Interviewer: The target is a peptidase inhibitor from Streptomyces, possibly just one domain of it: MKRKLALATGALSLSVTALVGFGPTAQADNGACPANSFCLFQHDNYEGGRAVFTKTTRHLGDHKFSNGVKVGDNASSMINNMGKAVALYEHGDCTGKHYNAAKESSDRDFSNNGFDNIASCLVVS

The starting binder is a nanobody, numbered sequentially along its chain rather than by an antibody scheme: DVQLQASGGGSVQAGGSLRLSCVASQNISRFHAMGWYRQVPGSQRERVALIDNQGTDYAGSVEGRFTISRDNAKNSIYLQMNNLKPEDSAVYYCRAIYRGVYWGQGTQVTVSS

Co-folded model of the target and the binder:
Amino acid sequence: MKRKLALATGALSLSVTALVGFGPTAQADNGACPANSFCLFQHDNYEGGRAVFTKTTRHLGDHKFSNGVKVGDNASSMINNMGKAVALYEHGDCTGKHYNAAKESSDRDFSNNGFDNIASCLVVS
Amino acid sequence: DVQLQASGGGSVQAGGSLRLSCVASQNISRFHAMGWYRQVPGSQRERVALIDNQGTDYAGSVEGRFTISRDNAKNSIYLQMNNLKPEDSAVYYCRAIYRGVYWGQGTQVTVSS
């Protein structure tokens, strides 16, 4: 006559399952910027979509962040993990206003340098 | 290859204070940024505070109440949380940006009314 208890604890196994569900996602972030790479991020603070480059790349409007948003005119922060400086340009043909990213540097907010949502070309020195 | 260990969570009443600590296994002066994120069940992690070579940045909901700081000699960052509110209750995670993105284990903060 005492079987009711075990079935009520079925909810406990559900609770345990919920706790485990977040582990891989929390650790499986794709890295901010690989070694020897230049990275652009859609939002300030290295957040949002990420685009990774290893060489001079024109017409960033033809490239997409990891979340599918167009890169050109939509980048707000950067990490330069290259051993070389990278120049960013306003226009896709690498003309116009420019921004110099020193080797091994980062900028969490391009608006501090008047370059938010502007980059459409990058040139690796 | 970067390990982060967060601590200092606990239970406090509204209006109280807590100080979170996060110690890194490497020299944090080489990191591009470190920060604190928080998560309540069923929601995405949200940025709370970030510190880098350009200074600090805060989520609007905590600005003026929380202060992030860095001690390079101890390879640590801290989050001083003052005037705590029930909506600050969450699991808090330390994050570092170097060659990759690294997360610490969460520390629970619970603020009761």

Where do they meet?

Designer: The binder's CDR1 residue His32 sits against target Ile79, Asn81 and Ser106. CDR2 reaches Asn45, Asp107 and Arg108, with a salt bridge from binder Asp52 to the arginine, while framework Arg47 pairs with target Glu47. CDR3 lies along the target's Gly31 to Ala35 loop and Tyr46. All structures and binding effects here are predicted, not measured.

Interviewer: What happens with p.Asp52Gln + p.Gly55Leu + p.Val101Phe?

Designer: Predicted binding is weaker than for the starting design. The variant has no reliable placement on the target. Giving up the salt bridge to target Arg108 could contribute, but the three edits cannot be separated here.

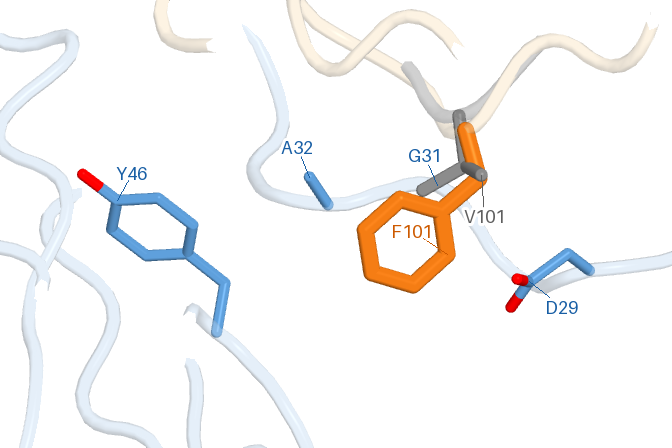
The p.Val101Phe edit, laid onto the earlier pose near target Gly31, Ala32 and Tyr46, with the old side chain gray, the new one orange and target residues blue. Each close-up shows one of several predicted models, with close polar atoms joined by dashes; the text follows the consensus of the predictions, so the two can differ.

Interviewer: And p.Val101Phe alone?

Designer: The predicted effect is positive, making this the running best. In CDR3, valine rests against target Gly31 and Ala32, and phenylalanine against just Ala32. The ring may bury more nonpolar surface, though the contacts themselves don't explain the gain.

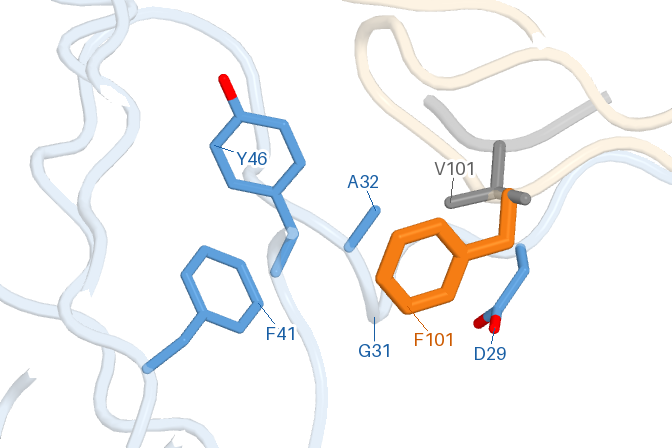
The p.Val101Phe edit with target Gly31, Ala32, Phe41 and Tyr46.

Interviewer: How does p.Ala33Phe + p.Gln54Thr + p.Gly100Asp fare?

Designer: It is predicted to be very damaging, and its pose is uncertain. In the running best, binder Gln54 hydrogen-bonds to the backbone of target Ser106, while Ala33 grazes target Tyr46 and Gly100 skims Asp29 and Ala32. Lost reach, crowding and charge repulsion are all possible causes.

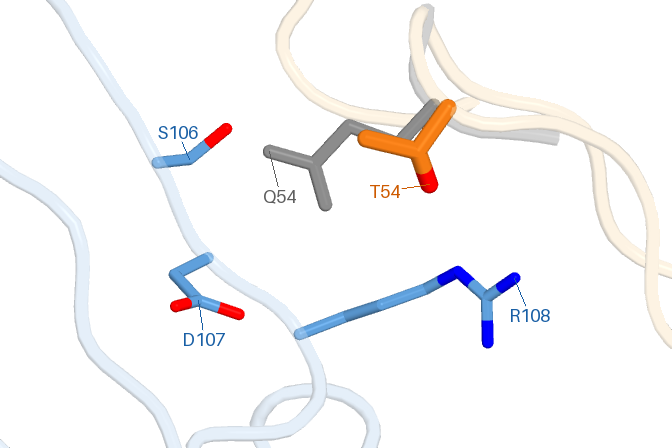
The p.Gln54Thr edit beside target Ser106, Asp107 and Arg108.

Interviewer: What about p.Thr56Asn, in CDR2?

Designer: Predicted binding is about the same, so threonine stays. Both small polar residues only brush target Arg108, which suggests that little depends on this swap.

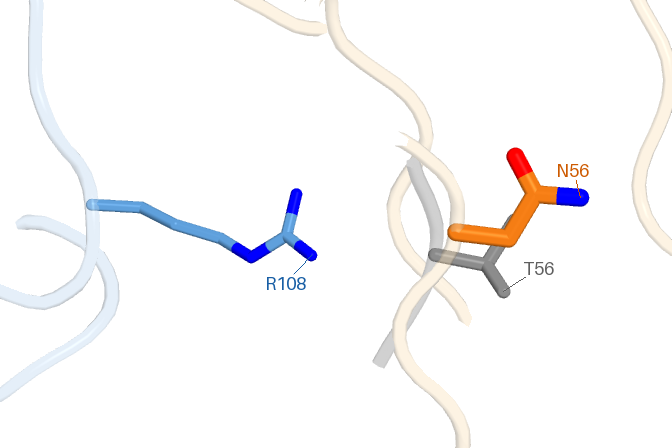
The p.Thr56Asn edit next to target Arg108.

Interviewer: What does p.His32Phe do in CDR1?

Designer: It is expected to hurt. Histidine lies against target Ile79, Ser105 and Ser106 and hydrogen-bonds to Asn81 and Ser106. Phenylalanine contacts all of these, but its ring cannot make those bonds. The pose moves and binder Asp52 gains a hydrogen bond to target Tyr46, apparently too little to compensate.

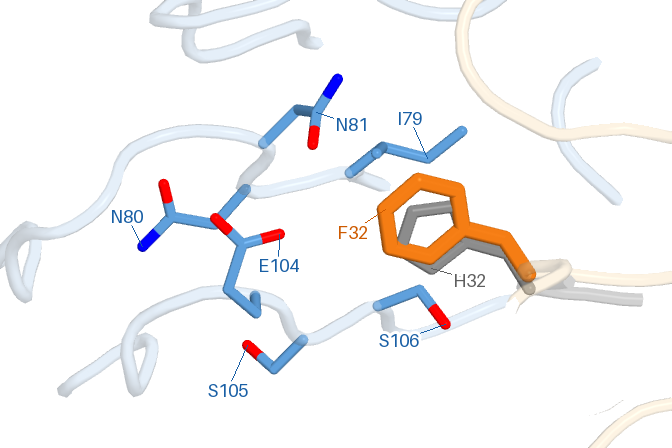
The p.His32Phe edit among target Ile79, Asn81, Ser105 and Ser106.

Interviewer: And p.Gln54Arg + p.Ile97Leu + p.Phe101Leu?

Designer: The predicted effect is negative. The edits replace the residues that bond to target Ser106 and rest on Tyr46 and Ala32, respectively. Without a dependable pose, I cannot say which matters.

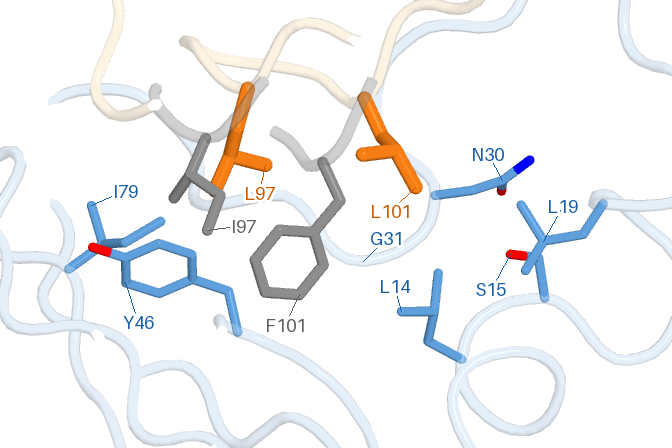
The p.Phe101Leu and p.Ile97Leu edits with target Asn30, Gly31, Tyr46 and Ile79.

Interviewer: What comes of p.Gly55Leu + p.Asp57Leu + p.Phe101Arg?

Designer: Predicted binding is much weaker, with no clear docking position. Leucine cannot reproduce binder Asp57's hydrogen bond to target Asn45, arginine replaces the ring on Ala32 with a charge, and position 55 gains bulk near Arg108. Any of these might be responsible.

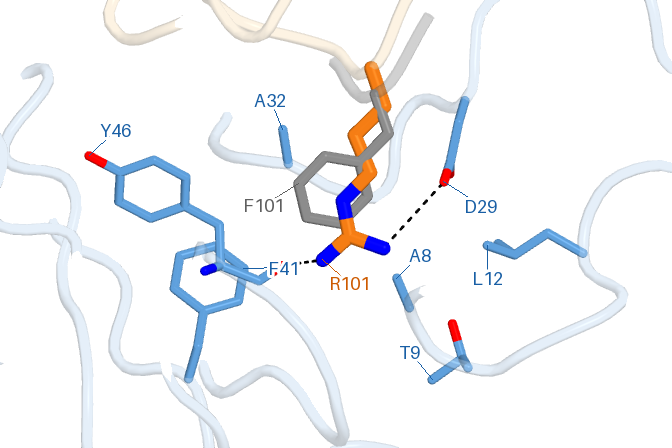
The p.Phe101Arg edit with target Asp29, Ala32, Phe41 and Tyr46.

Interviewer: How about p.Gly100Glu, in CDR3?

Designer: This is predicted to be advantageous and becomes the running best. Glycine hardly meets target Asp29 and Ala32, whereas glutamate hydrogen-bonds to the backbone of Gly31. The pose adjusts, and binder Arg99 gains a backbone-to-backbone bond with target Ala32. CDR3 may simply be seated better along that loop.

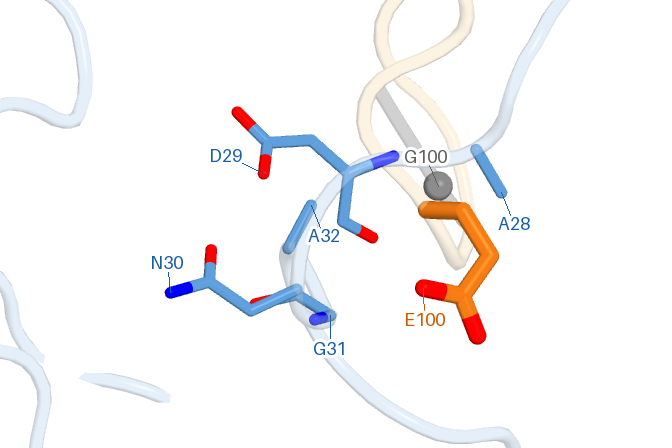
The p.Gly100Glu edit by target Asp29, Asn30, Gly31 and Ala32.

Interviewer: And p.His32Gln + p.Arg99Trp + p.Tyr102Arg?

Designer: Together they are expected to hurt badly, and the complex cannot be modelled with confidence. They replace the histidine bonded to target Asn81 and Ser106, the arginine on Ala35, and a tyrosine grazing Gln27. Given the earlier substitution, I suspect the histidine, but nothing isolates it.

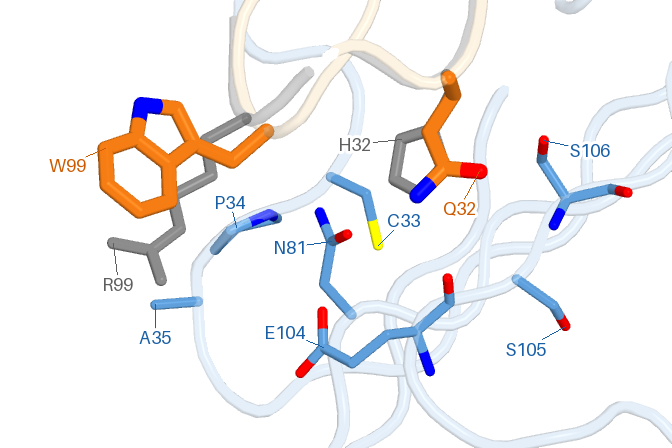
The p.His32Gln and p.Arg99Trp edits, laid onto the earlier pose near target Ala35, Asn81 and Ser106.

Interviewer: What is the effect of p.Glu100Leu?

Designer: It is predicted to be tolerated, without a gain, so glutamate remains. The bond to target Gly31 disappears, and leucine lightly touches Asn30, Gly31 and Ala32 in a shifted pose. Neither the charge nor that bond seems essential. Perhaps replacing flexible glycine is what steadies the loop.

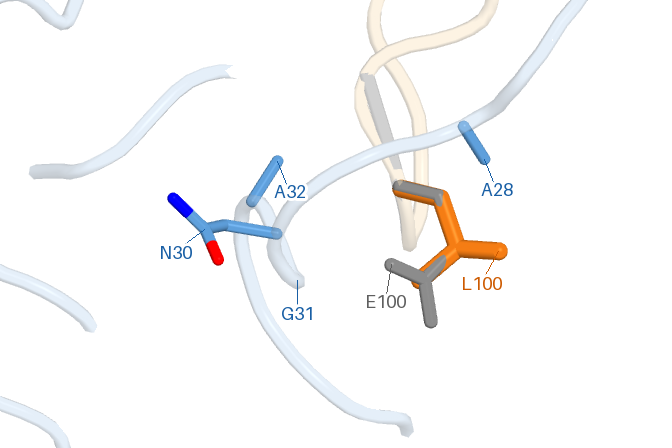
The p.Glu100Leu edit near target Asn30, Gly31 and Ala32, with the old binder laid onto the new pose.

Interviewer: What about p.Tyr102Phe, further along CDR3?

Designer: The predicted effect is neutral, and the edit is not kept. Tyrosine has only a glancing contact with target Gln27, and phenylalanine has no consistent one, so the hydroxyl appears dispensable.

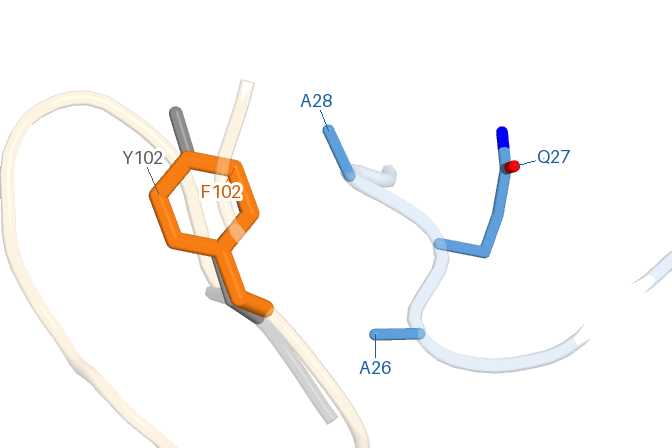
The p.Tyr102Phe edit with target Ala26, Gln27 and Ala28.

Interviewer: And p.Tyr102Leu?

Designer: Predicted binding is essentially unchanged, so tyrosine stays. The pose moves, and leucine makes no lasting contact in place of the faint one with target Gln27. Even the ring seems optional here.

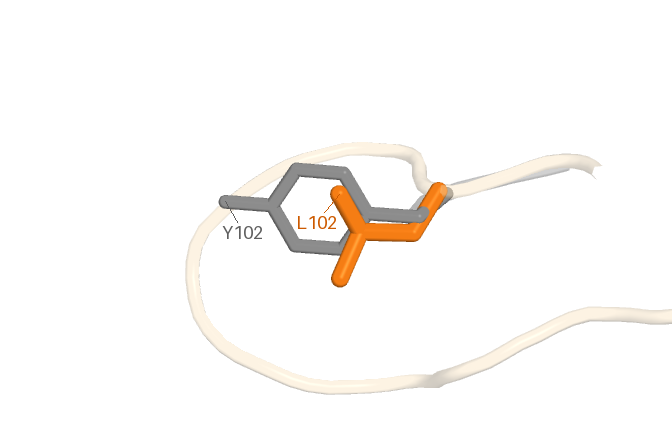
The p.Tyr102Leu edit, with the old binder laid onto the new pose and no target residue close enough to draw.

Interviewer: How does p.His32Phe + p.Ala33Gly + p.Glu100Gly turn out?

Designer: The predicted effect is strongly negative. Position 32 loses its hydrogen bonds to target Asn81 and Ser106, position 33 its slight touch on Tyr46, and position 100 its bond to Gly31. The binder shifts, bringing its Trp103 against target Pro24. Repeating an unfavorable edit while undoing a favorable one plausibly compounds the loss.

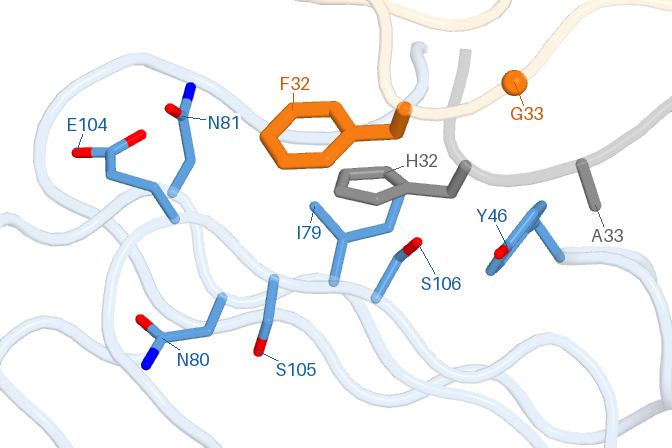
The p.His32Phe and p.Ala33Gly edits with target Tyr46, Ile79, Asn81 and Ser106.

Interviewer: What does p.Arg99Ala do?

Designer: It is predicted to be tolerated, with no advantage, and is not carried forward. Alanine loses the contact with target Ala35 but keeps the backbone bonds to Ala32 and Cys33. Arginine's side chain therefore seems to add little.

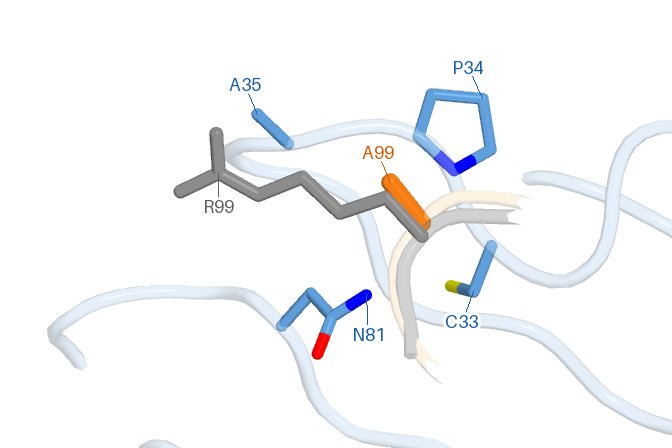
The p.Arg99Ala edit near target Cys33, Pro34, Ala35 and Asn81.

Interviewer: And p.His32Ser?

Designer: Predicted binding is far weaker. In an altered pose, serine keeps only the contact with target Ile79, losing both the hydrogen bonds and the packing against Ser106. Phenylalanine retains bulk and costs less, so this site probably wants both a ring's size and its polar atoms.

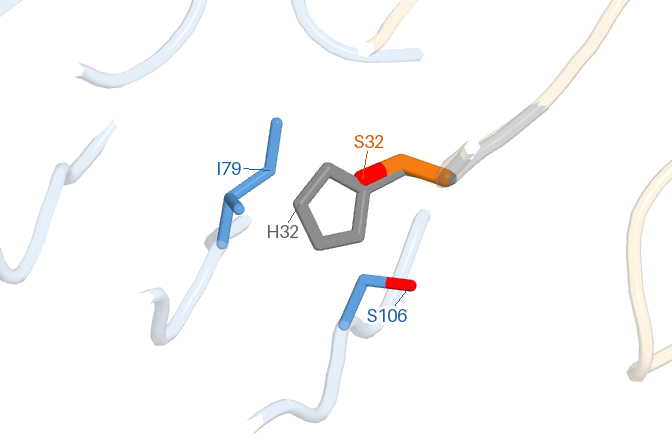
The p.His32Ser edit by target Ile79 and Ser106, with the old binder laid onto the new pose.

Interviewer: What happens with p.Ile97Val + p.Tyr98Arg + p.Arg99Tyr, all in CDR3?

Designer: The combination is expected to help and is now the running best. Val97 only skims target Ala32, Tyr46 and Ile79, where isoleucine leans on Tyr46. Position 98 keeps its backbone bond to target Asn81. Tyr99 preserves the bonds to Ala32 and Cys33 and lies against Asn81 as well as Ala35. As the pose shifts, binder Phe101 gains a backbone bond to target Asn30, and His32 loses its bond to Ser106. This variant alone cannot apportion the credit.

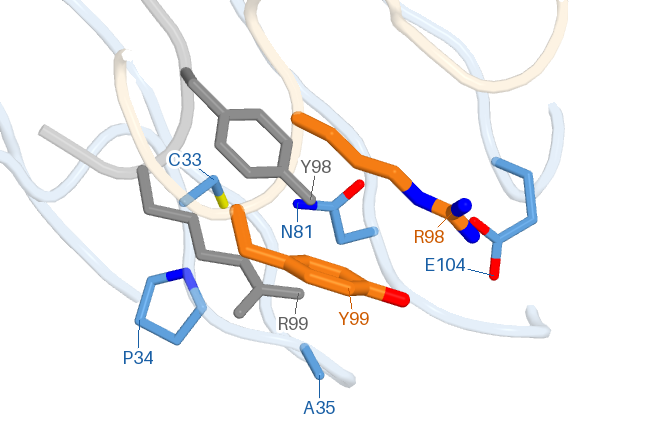
The p.Arg99Tyr and p.Tyr98Arg edits with target Cys33, Ala35, Asn81 and Glu104.

Interviewer: How does p.Phe101Gln fare?

Designer: It is predicted to be severely damaging. Phenylalanine now covers target Gly31, Ala32 and Tyr46, with its backbone bonded to Asn30, whereas glutamine retains only Gly31. The binder moves, losing Tyr99's bond to target Ala32 and His32's contact with Ser105. Bonds gained from His32 to target Ser106 and from Arg98 to target Cys33 do not make up for it. A flexible amide probably suits this nonpolar patch poorly.

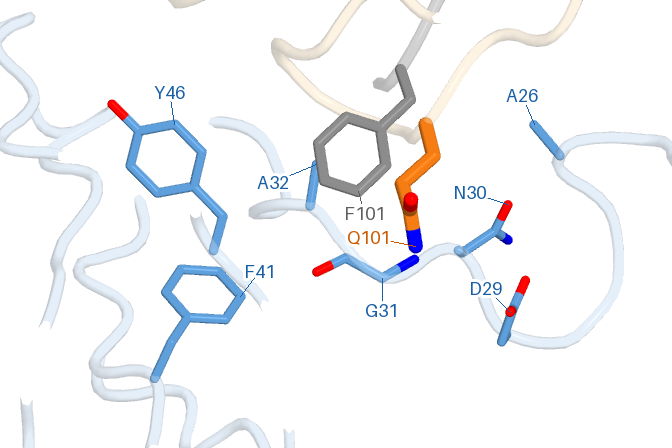
The p.Phe101Gln edit among target Asn30, Gly31, Ala32 and Tyr46.

Interviewer: And p.Tyr99Arg?

Designer: Predicted binding is weaker, so tyrosine stays. Arginine keeps the backbone bonds and the contact with target Ala35 but loses Asn81, while binder Gln54 picks up a contact with target Asp107. This reversal isolates a contribution from Tyr99, probably because its ring spans Ala35 and Asn81.

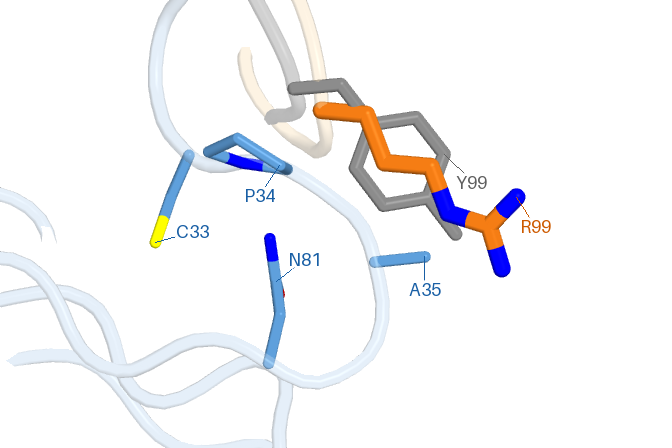
The p.Tyr99Arg edit near target Cys33, Ala35 and Asn81.

Interviewer: Which design is best overall?

Designer: The one carrying p.Ile97Val + p.Tyr98Arg + p.Arg99Tyr + p.Gly100Glu + p.Val101Phe. Its predicted binding is far stronger than the starting design's, and its interface is confidently modelled.

Its sequence is: DVQLQASGGGSVQAGGSLRLSCVASQNISRFHAMGWYRQVPGSQRERVALIDNQGTDYAGSVEGRFTISRDNAKNSIYLQMNNLKPEDSAVYYCRAVRYEFYWGQGTQVTVSS

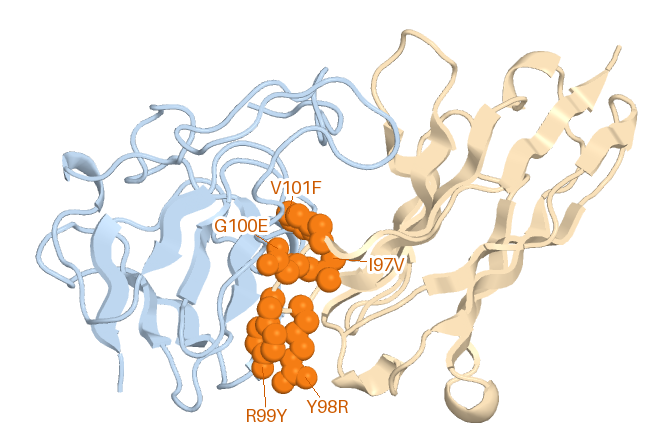
The whole final complex, with the target pale blue, the binder pale orange and side chains that differ from the start as orange spheres.

Interviewer: What does this target want from a binder?

Designer: The predictions favor a CDR3 whose backbone bonds to target Asn30, Ala32, Cys33 and Asn81, with aromatic side chains covering the nearby surface: Phe101 over Gly31, Ala32 and Tyr46, and Tyr99 over Ala35 and Asn81. At binder position 100, glutamate is preferred to glycine, and leucine does about as well. In CDR1 they favor histidine at 32, whose ring packs on target Ile79, Ser105 and Ser106 while hydrogen-bonding to Asn81.

The salt bridges from binder Asp52 to target Arg108 and from binder Arg47 to target Glu47 persist, although no variant isolates their worth. Binder positions 56 and 102 accept the substitutions tried. The predictions argue against shrinking His32 or stripping its polar atoms, returning arginine to position 99, and replacing the Phe101 ring with a polar side chain such as glutamine.